User: What surface does this nanobody cover on its target, an ArpU family transcriptional regulator from Eubacteriales?

Target: MKEPTKAEIMLEQVTKSNKLMKQLQLCKDHPIPPLRLDLRPSTKSIKAFQENVQVRIDQLTAQREKAVALVRQIPDGEARLVLQLRYGLLDNATKKTPWLDVPALMNYEMETIYRRHRKGIDYLNMLLENEVKFDVEARKPEY

Starting binder: DVQLQASGGGSVQAGGSLRLSCVASQNIEDFPVMGWYRQVPGSQRERVALIGDSRAQYAGSVEGRFTISRDNAKNSIYLQMNNLKPEDSAVYYCRAYGDGTYWGQGTQVTVSS

Reply: It covers a largely helical patch of hydrophobic and charged residues, plus nearby loops and the N-terminus. All structures and binding outcomes here are computed, not measured. Numbering is sequential along each chain, not an antibody scheme. Mutations are always in the binder, and the residues they contact are the target's.

User: P32 in CDR1 grazes target W99 and Y114, and A56 in CDR2 grazes L100. Would P32M with A56T make the binder better?

Reply: Probably, yes, by a large margin, and this mutant becomes the incumbent. M32 nestles against both aromatic rings, while T56 stays peripheral. Flexible methionine plausibly fills space that proline cannot, though neither mutation is isolated. Binder R47 also gains a salt bridge to E109, while binder D99 loses one to K2.

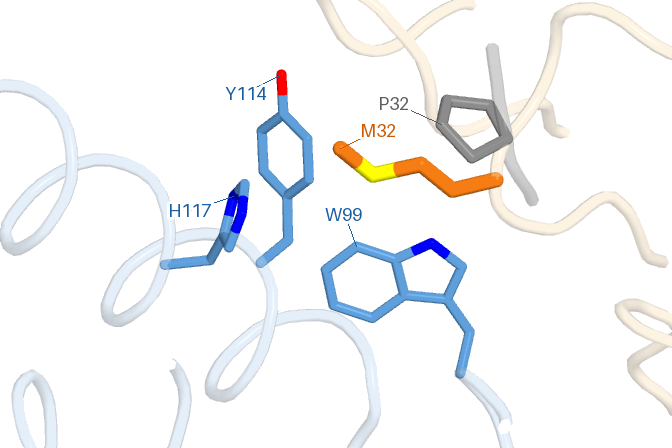
P32M beside target W99, Y114 and H117, with the old side chain gray, the new one orange and target residues blue. Each close-up shows one of several predicted models, with close polar atoms joined by dashes; the discussion ignores those that don't recur across predictions.

User: D53 in CDR2 forms a salt bridge with target R86, touches P98 and hydrogen-bonds to W99's backbone. T101 in CDR3 rests against Y114. Is D53E with T101I stronger, weaker or unchanged?

Reply: Weaker, by prediction. E53 keeps the salt bridge and I101 still meets Y114, but hydrogen bonds from position 53 to W99 and from binder Y97 to E111 disappear, which may explain the decline.

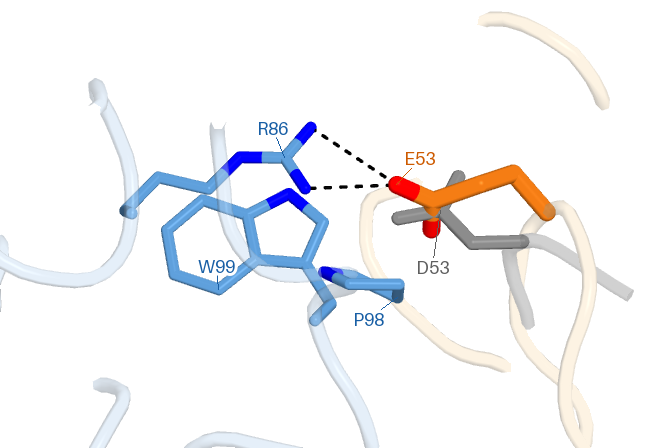
D53E beside target R86, P98 and W99.

User: G98 in CDR3 hydrogen-bonds through its backbone to target Y114. Would G98E with D53Y, at the R86 contact, disrupt binding?

Reply: Yes, severely: the model finds no reliable binding arrangement. Tyrosine cannot supply the negative charge that suits R86, though G98E may contribute.

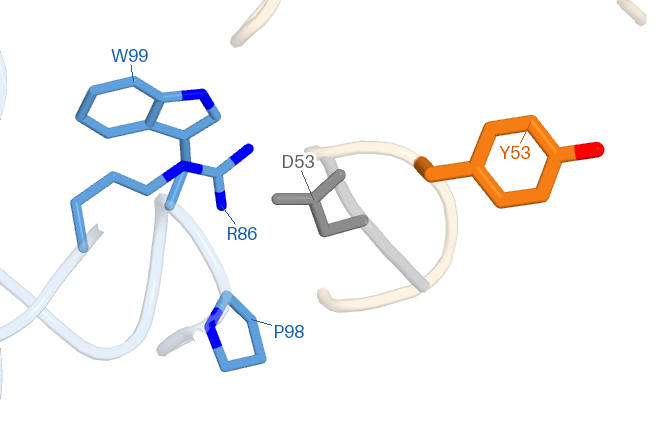
D53Y laid onto the earlier design's pose, with target R86, P98 and W99.

User: V33 in CDR1 sits against target W99, L100 and M110, and I51 in CDR2 skims L100. How does V33I with I51V alter recognition?

Reply: Predicted recognition worsens sharply, leaving the binder's placement uncertain. Both changes are conservative, but isoleucine's extra carbon may crowd a snug hydrophobic site.

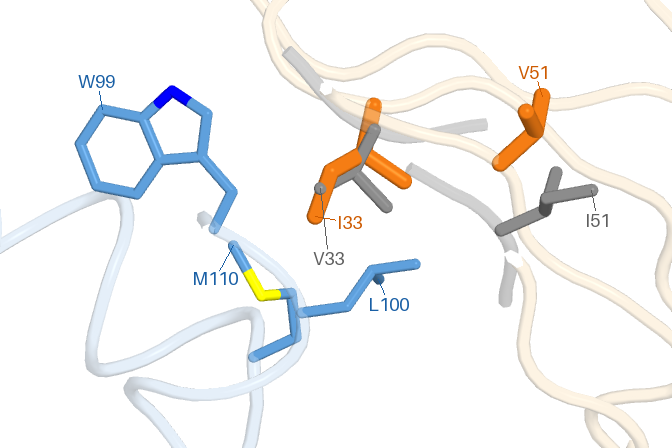
V33I and I51V with target W99, L100 and M110.

User: L50 in CDR2 lies against target L100 and M110, while T56 only brushes L100. Does L50N with T56E weaken the binder?

Reply: Yes, it is predicted to be weaker. N50 keeps L100 but loses M110, and CDR3 loses hydrogen bonds to E111 and Y114. Polar asparagine probably suits this greasy patch poorly; E56 remains marginal.

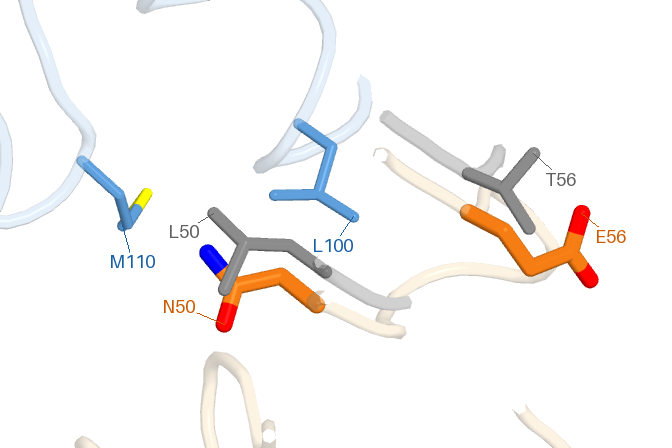
L50N and T56E with target L100 and M110.

User: Would V33I, at the hydrophobic patch, improve the binder alongside G98W, at the backbone link to Y114?

Reply: Probably not; it looks far worse, with no dependable docking. V33I recurring in such a result makes it suspect, but tryptophan's bulk could also matter.

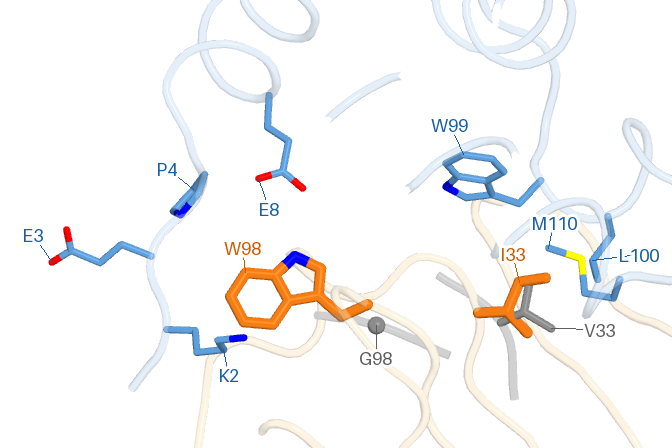
V33I and G98W with target residues including K2, W99, L100 and M110.

User: Like G98, G100 in CDR3 makes a backbone hydrogen bond to target Y114. Is G98Y with G100Q stronger, weaker or unchanged?

Reply: Essentially unchanged in the prediction, so the incumbent stays. Both backbone bonds survive, and Y98 adds packing and a hydrogen bond to K2, without evident benefit. Neither position seems to require glycine.

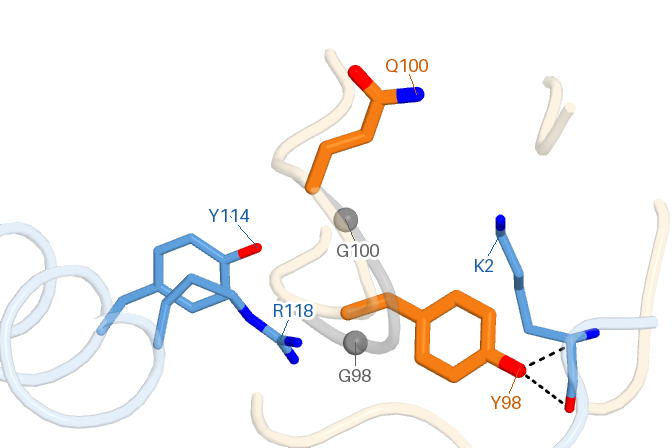
G98Y and G100Q with target K2, Y114 and R118.

User: G52 in CDR2 grazes target L100. Y97 in CDR3 contacts M110, E111 and Y114, hydrogen-bonding to E111. Would G52Y with Y97F disrupt binding?

Reply: Yes, predicted binding falls steeply, and no convincing complex emerges. Phenylalanine lacks the hydroxyl that can bond to E111, and position 52 may have no room for a ring.

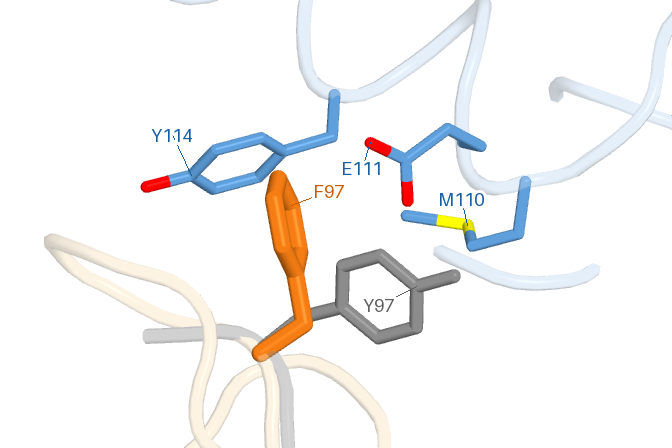
Y97F laid onto the earlier design's pose, with target M110, E111 and Y114.

User: Binder D99 in CDR3 touches target K2 and makes a backbone hydrogen bond to R118. How does D99R with D53L, opposite R86, alter recognition?

Reply: Modelled recognition is much worse, with no settled orientation. Leucine cannot form the R86 salt bridge, and arginine near K2 and R118 may be repelled.

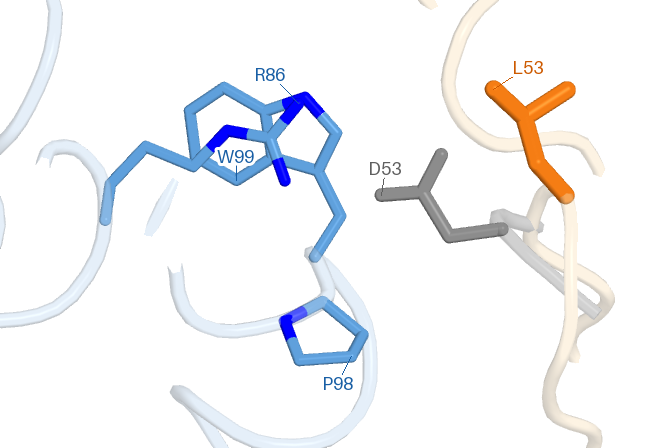
D53L laid onto the earlier design's pose, with target R86, P98 and W99.

User: Does D53W, at the R86 salt bridge, with G100V, at a backbone link to Y114, weaken the binder?

Reply: Yes, greatly, according to a prediction that cannot place it reliably. Losing the acid is a likely cause, though branched valine might also strain CDR3.

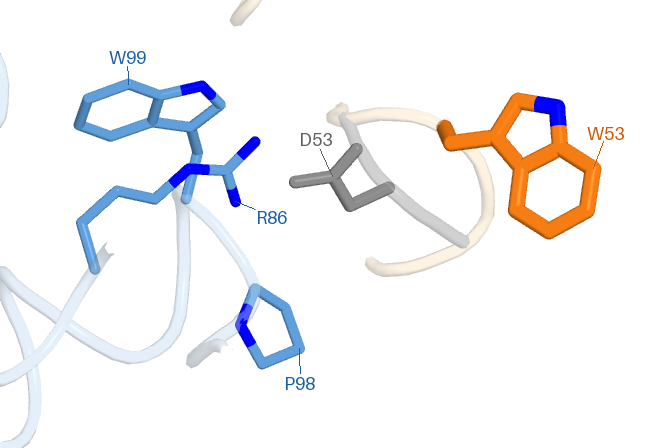
D53W laid onto the earlier design's pose, with target R86, P98 and W99.

User: Would G52Q, beside target L100, with Y97H, against M110, E111 and Y114, make a better binder?

Reply: Probably not; it looks far worse and yields no trustworthy complex. Histidine offers less reach and hydrophobic surface than tyrosine, but crowding at 52 is equally plausible.

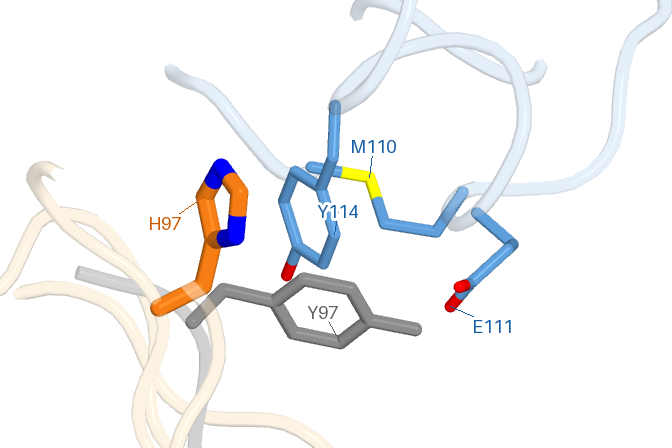
Y97H with target M110, E111 and Y114.

User: R95 in CDR3 forms a salt bridge with target E111. Is R95G with G98N, at the Y114 backbone link, stronger, weaker or unchanged?

Reply: Much weaker, by prediction, with no clear binding mode. Glycine removes the charge pairing with E111 and may loosen the loop; G98N's share is unknown.

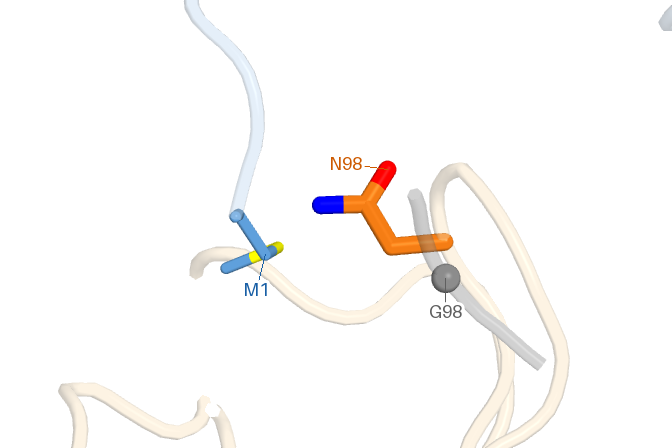
G98N with target M1.

User: M32 packs against target W99 and Y114, and T101 against Y114. Would M32P with T101S disrupt binding?

Reply: Yes, heavily, in the model, which gives no firm placement. Restoring proline and dropping threonine's methyl probably strip packing from the aromatic pair, consistent with methionine's earlier promise.

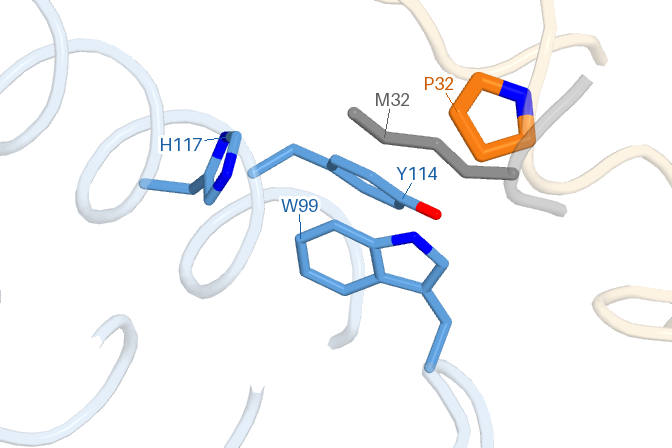
M32P with target W99, Y114 and H117.

User: How does Y97W, at the M110, E111 and Y114 contact, with D99E, next to K2 and R118, alter recognition?

Reply: Predicted recognition is about the same, and the incumbent remains. W97 keeps M110, Y114 and the E111 hydrogen bond, suggesting that another large aromatic donor can serve. E99 hydrogen-bonds to K2 and Y114 instead of R118.

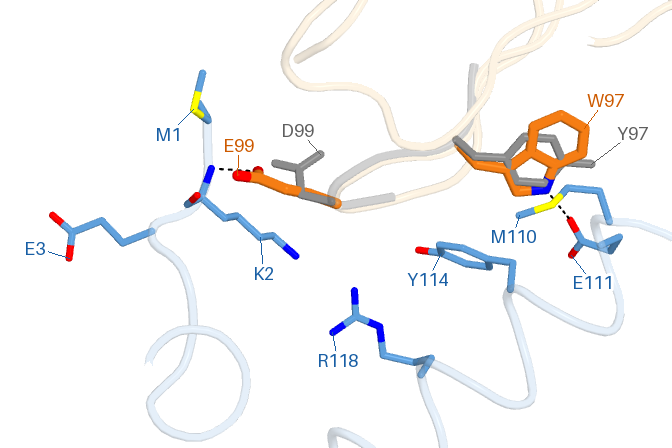
Y97W and D99E with target residues including K2, M110, E111, Y114 and R118.

User: R55 in CDR2 lies across target P98, L100 and D101, forming a salt bridge with the last. Does R55I with G98Q, at the Y114 link, weaken the binder?

Reply: Yes, it is expected to be far weaker, with no credible docking. Isoleucine lacks arginine's reach and charge, although G98Q could share the blame.

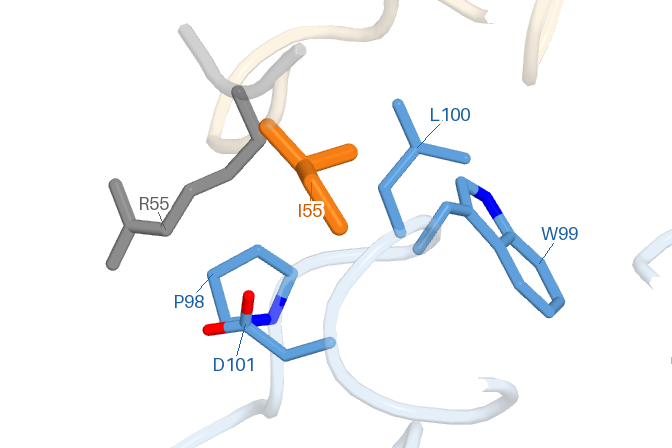
R55I laid onto the earlier design's pose, with target P98, W99, L100 and D101.

User: Would D53W, facing R86, with G98I, facing Y114, make the binder better?

Reply: Probably not; it looks far worse, and the complex is again uncertain. Every mutant lacking an acid at 53 has fared this way, though each carries another mutation.

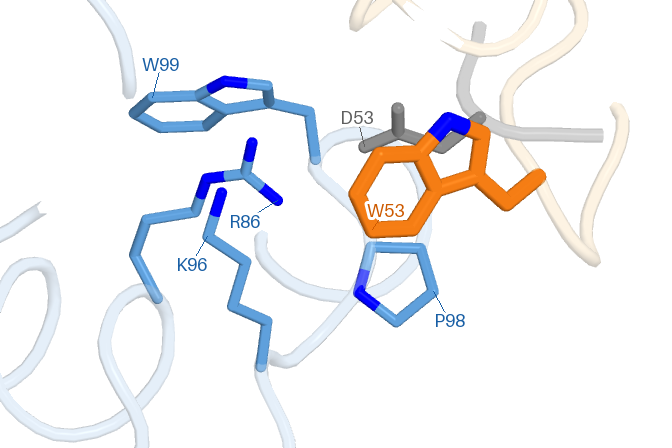
D53W with target R86, K96, P98 and W99.

User: S54 in CDR2 has no consistent target contact. Is S54G with D53E, at the R86, P98 and W99 site, stronger, weaker or unchanged?

Reply: Stronger, by prediction, making it the incumbent. E53 keeps the salt bridge, the P98 contact and the W99 hydrogen bond, and adds packing against W99. G54 makes no steady contact but may let the loop accommodate glutamate. Alternatively, T101I may have caused the earlier D53E mutant's decline.

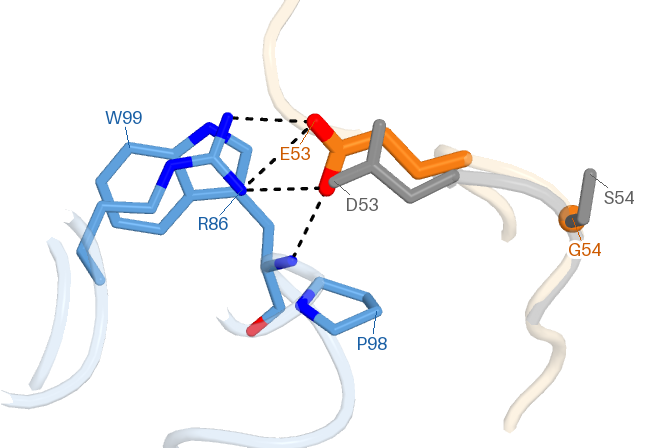
D53E and S54G with target R86, P98 and W99.

User: D30 in CDR1 touches target M1. Would D30G with R55N, at the P98, L100 and D101 site, disrupt binding?

Reply: Yes, predicted binding weakens. G30 loses M1. N55 retains L100 but loses P98 and trades the D101 salt bridge for a hydrogen bond. Binder V33 and E53 also stop packing against W99, so shorter side chains may loosen the wider interface.

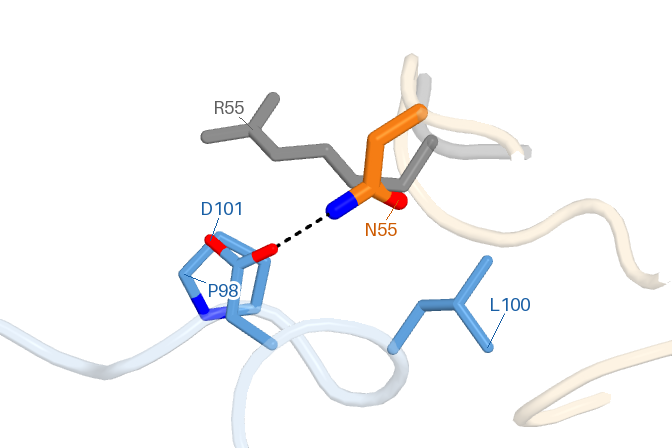
R55N with target P98, L100 and D101.

User: Which design is best overall, and what does this target want?

Reply: The best carries P32M, D53E, S54G and A56T. It is predicted to bind far better than the start, with moderate confidence in its interface.

Final binder: DVQLQASGGGSVQAGGSLRLSCVASQNIEDFMVMGWYRQVPGSQRERVALIGEGRTQYAGSVEGRFTISRDNAKNSIYLQMNNLKPEDSAVYYCRAYGDGTYWGQGTQVTVSS

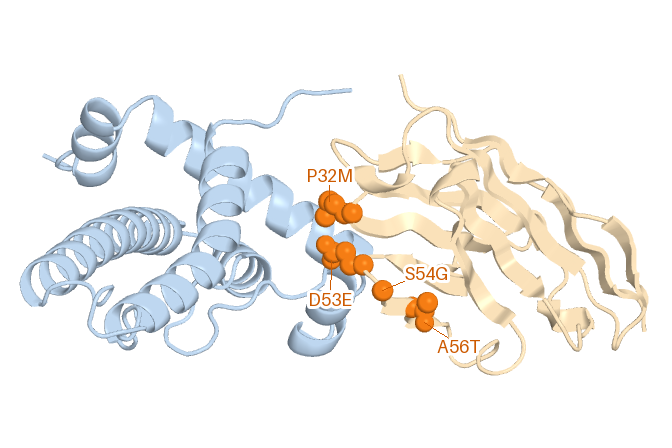
The final complex, target pale blue and binder pale orange, with side chains that differ from the start as orange spheres.

The predictions favor hydrophobic binder residues M32, V33 and L50 over the target's W99, L100, M110 and Y114, with a large aromatic hydrogen-bond donor, tyrosine or tryptophan, at 97. Around these, they favor complementary charges: an acid at 53 for R86, best as glutamate beside G54, and arginines at 47, 55 and 95 for E109, D101 and E111. CDR3 should keep its backbone hydrogen bonds to Y114.

Because the mutations come in pairs, the cautions are inferences: avoid removing the charges at 53, 55 or 95, enlarging 33 or 52, or placing proline at 32, a polar residue at 50 or a positive charge at 99.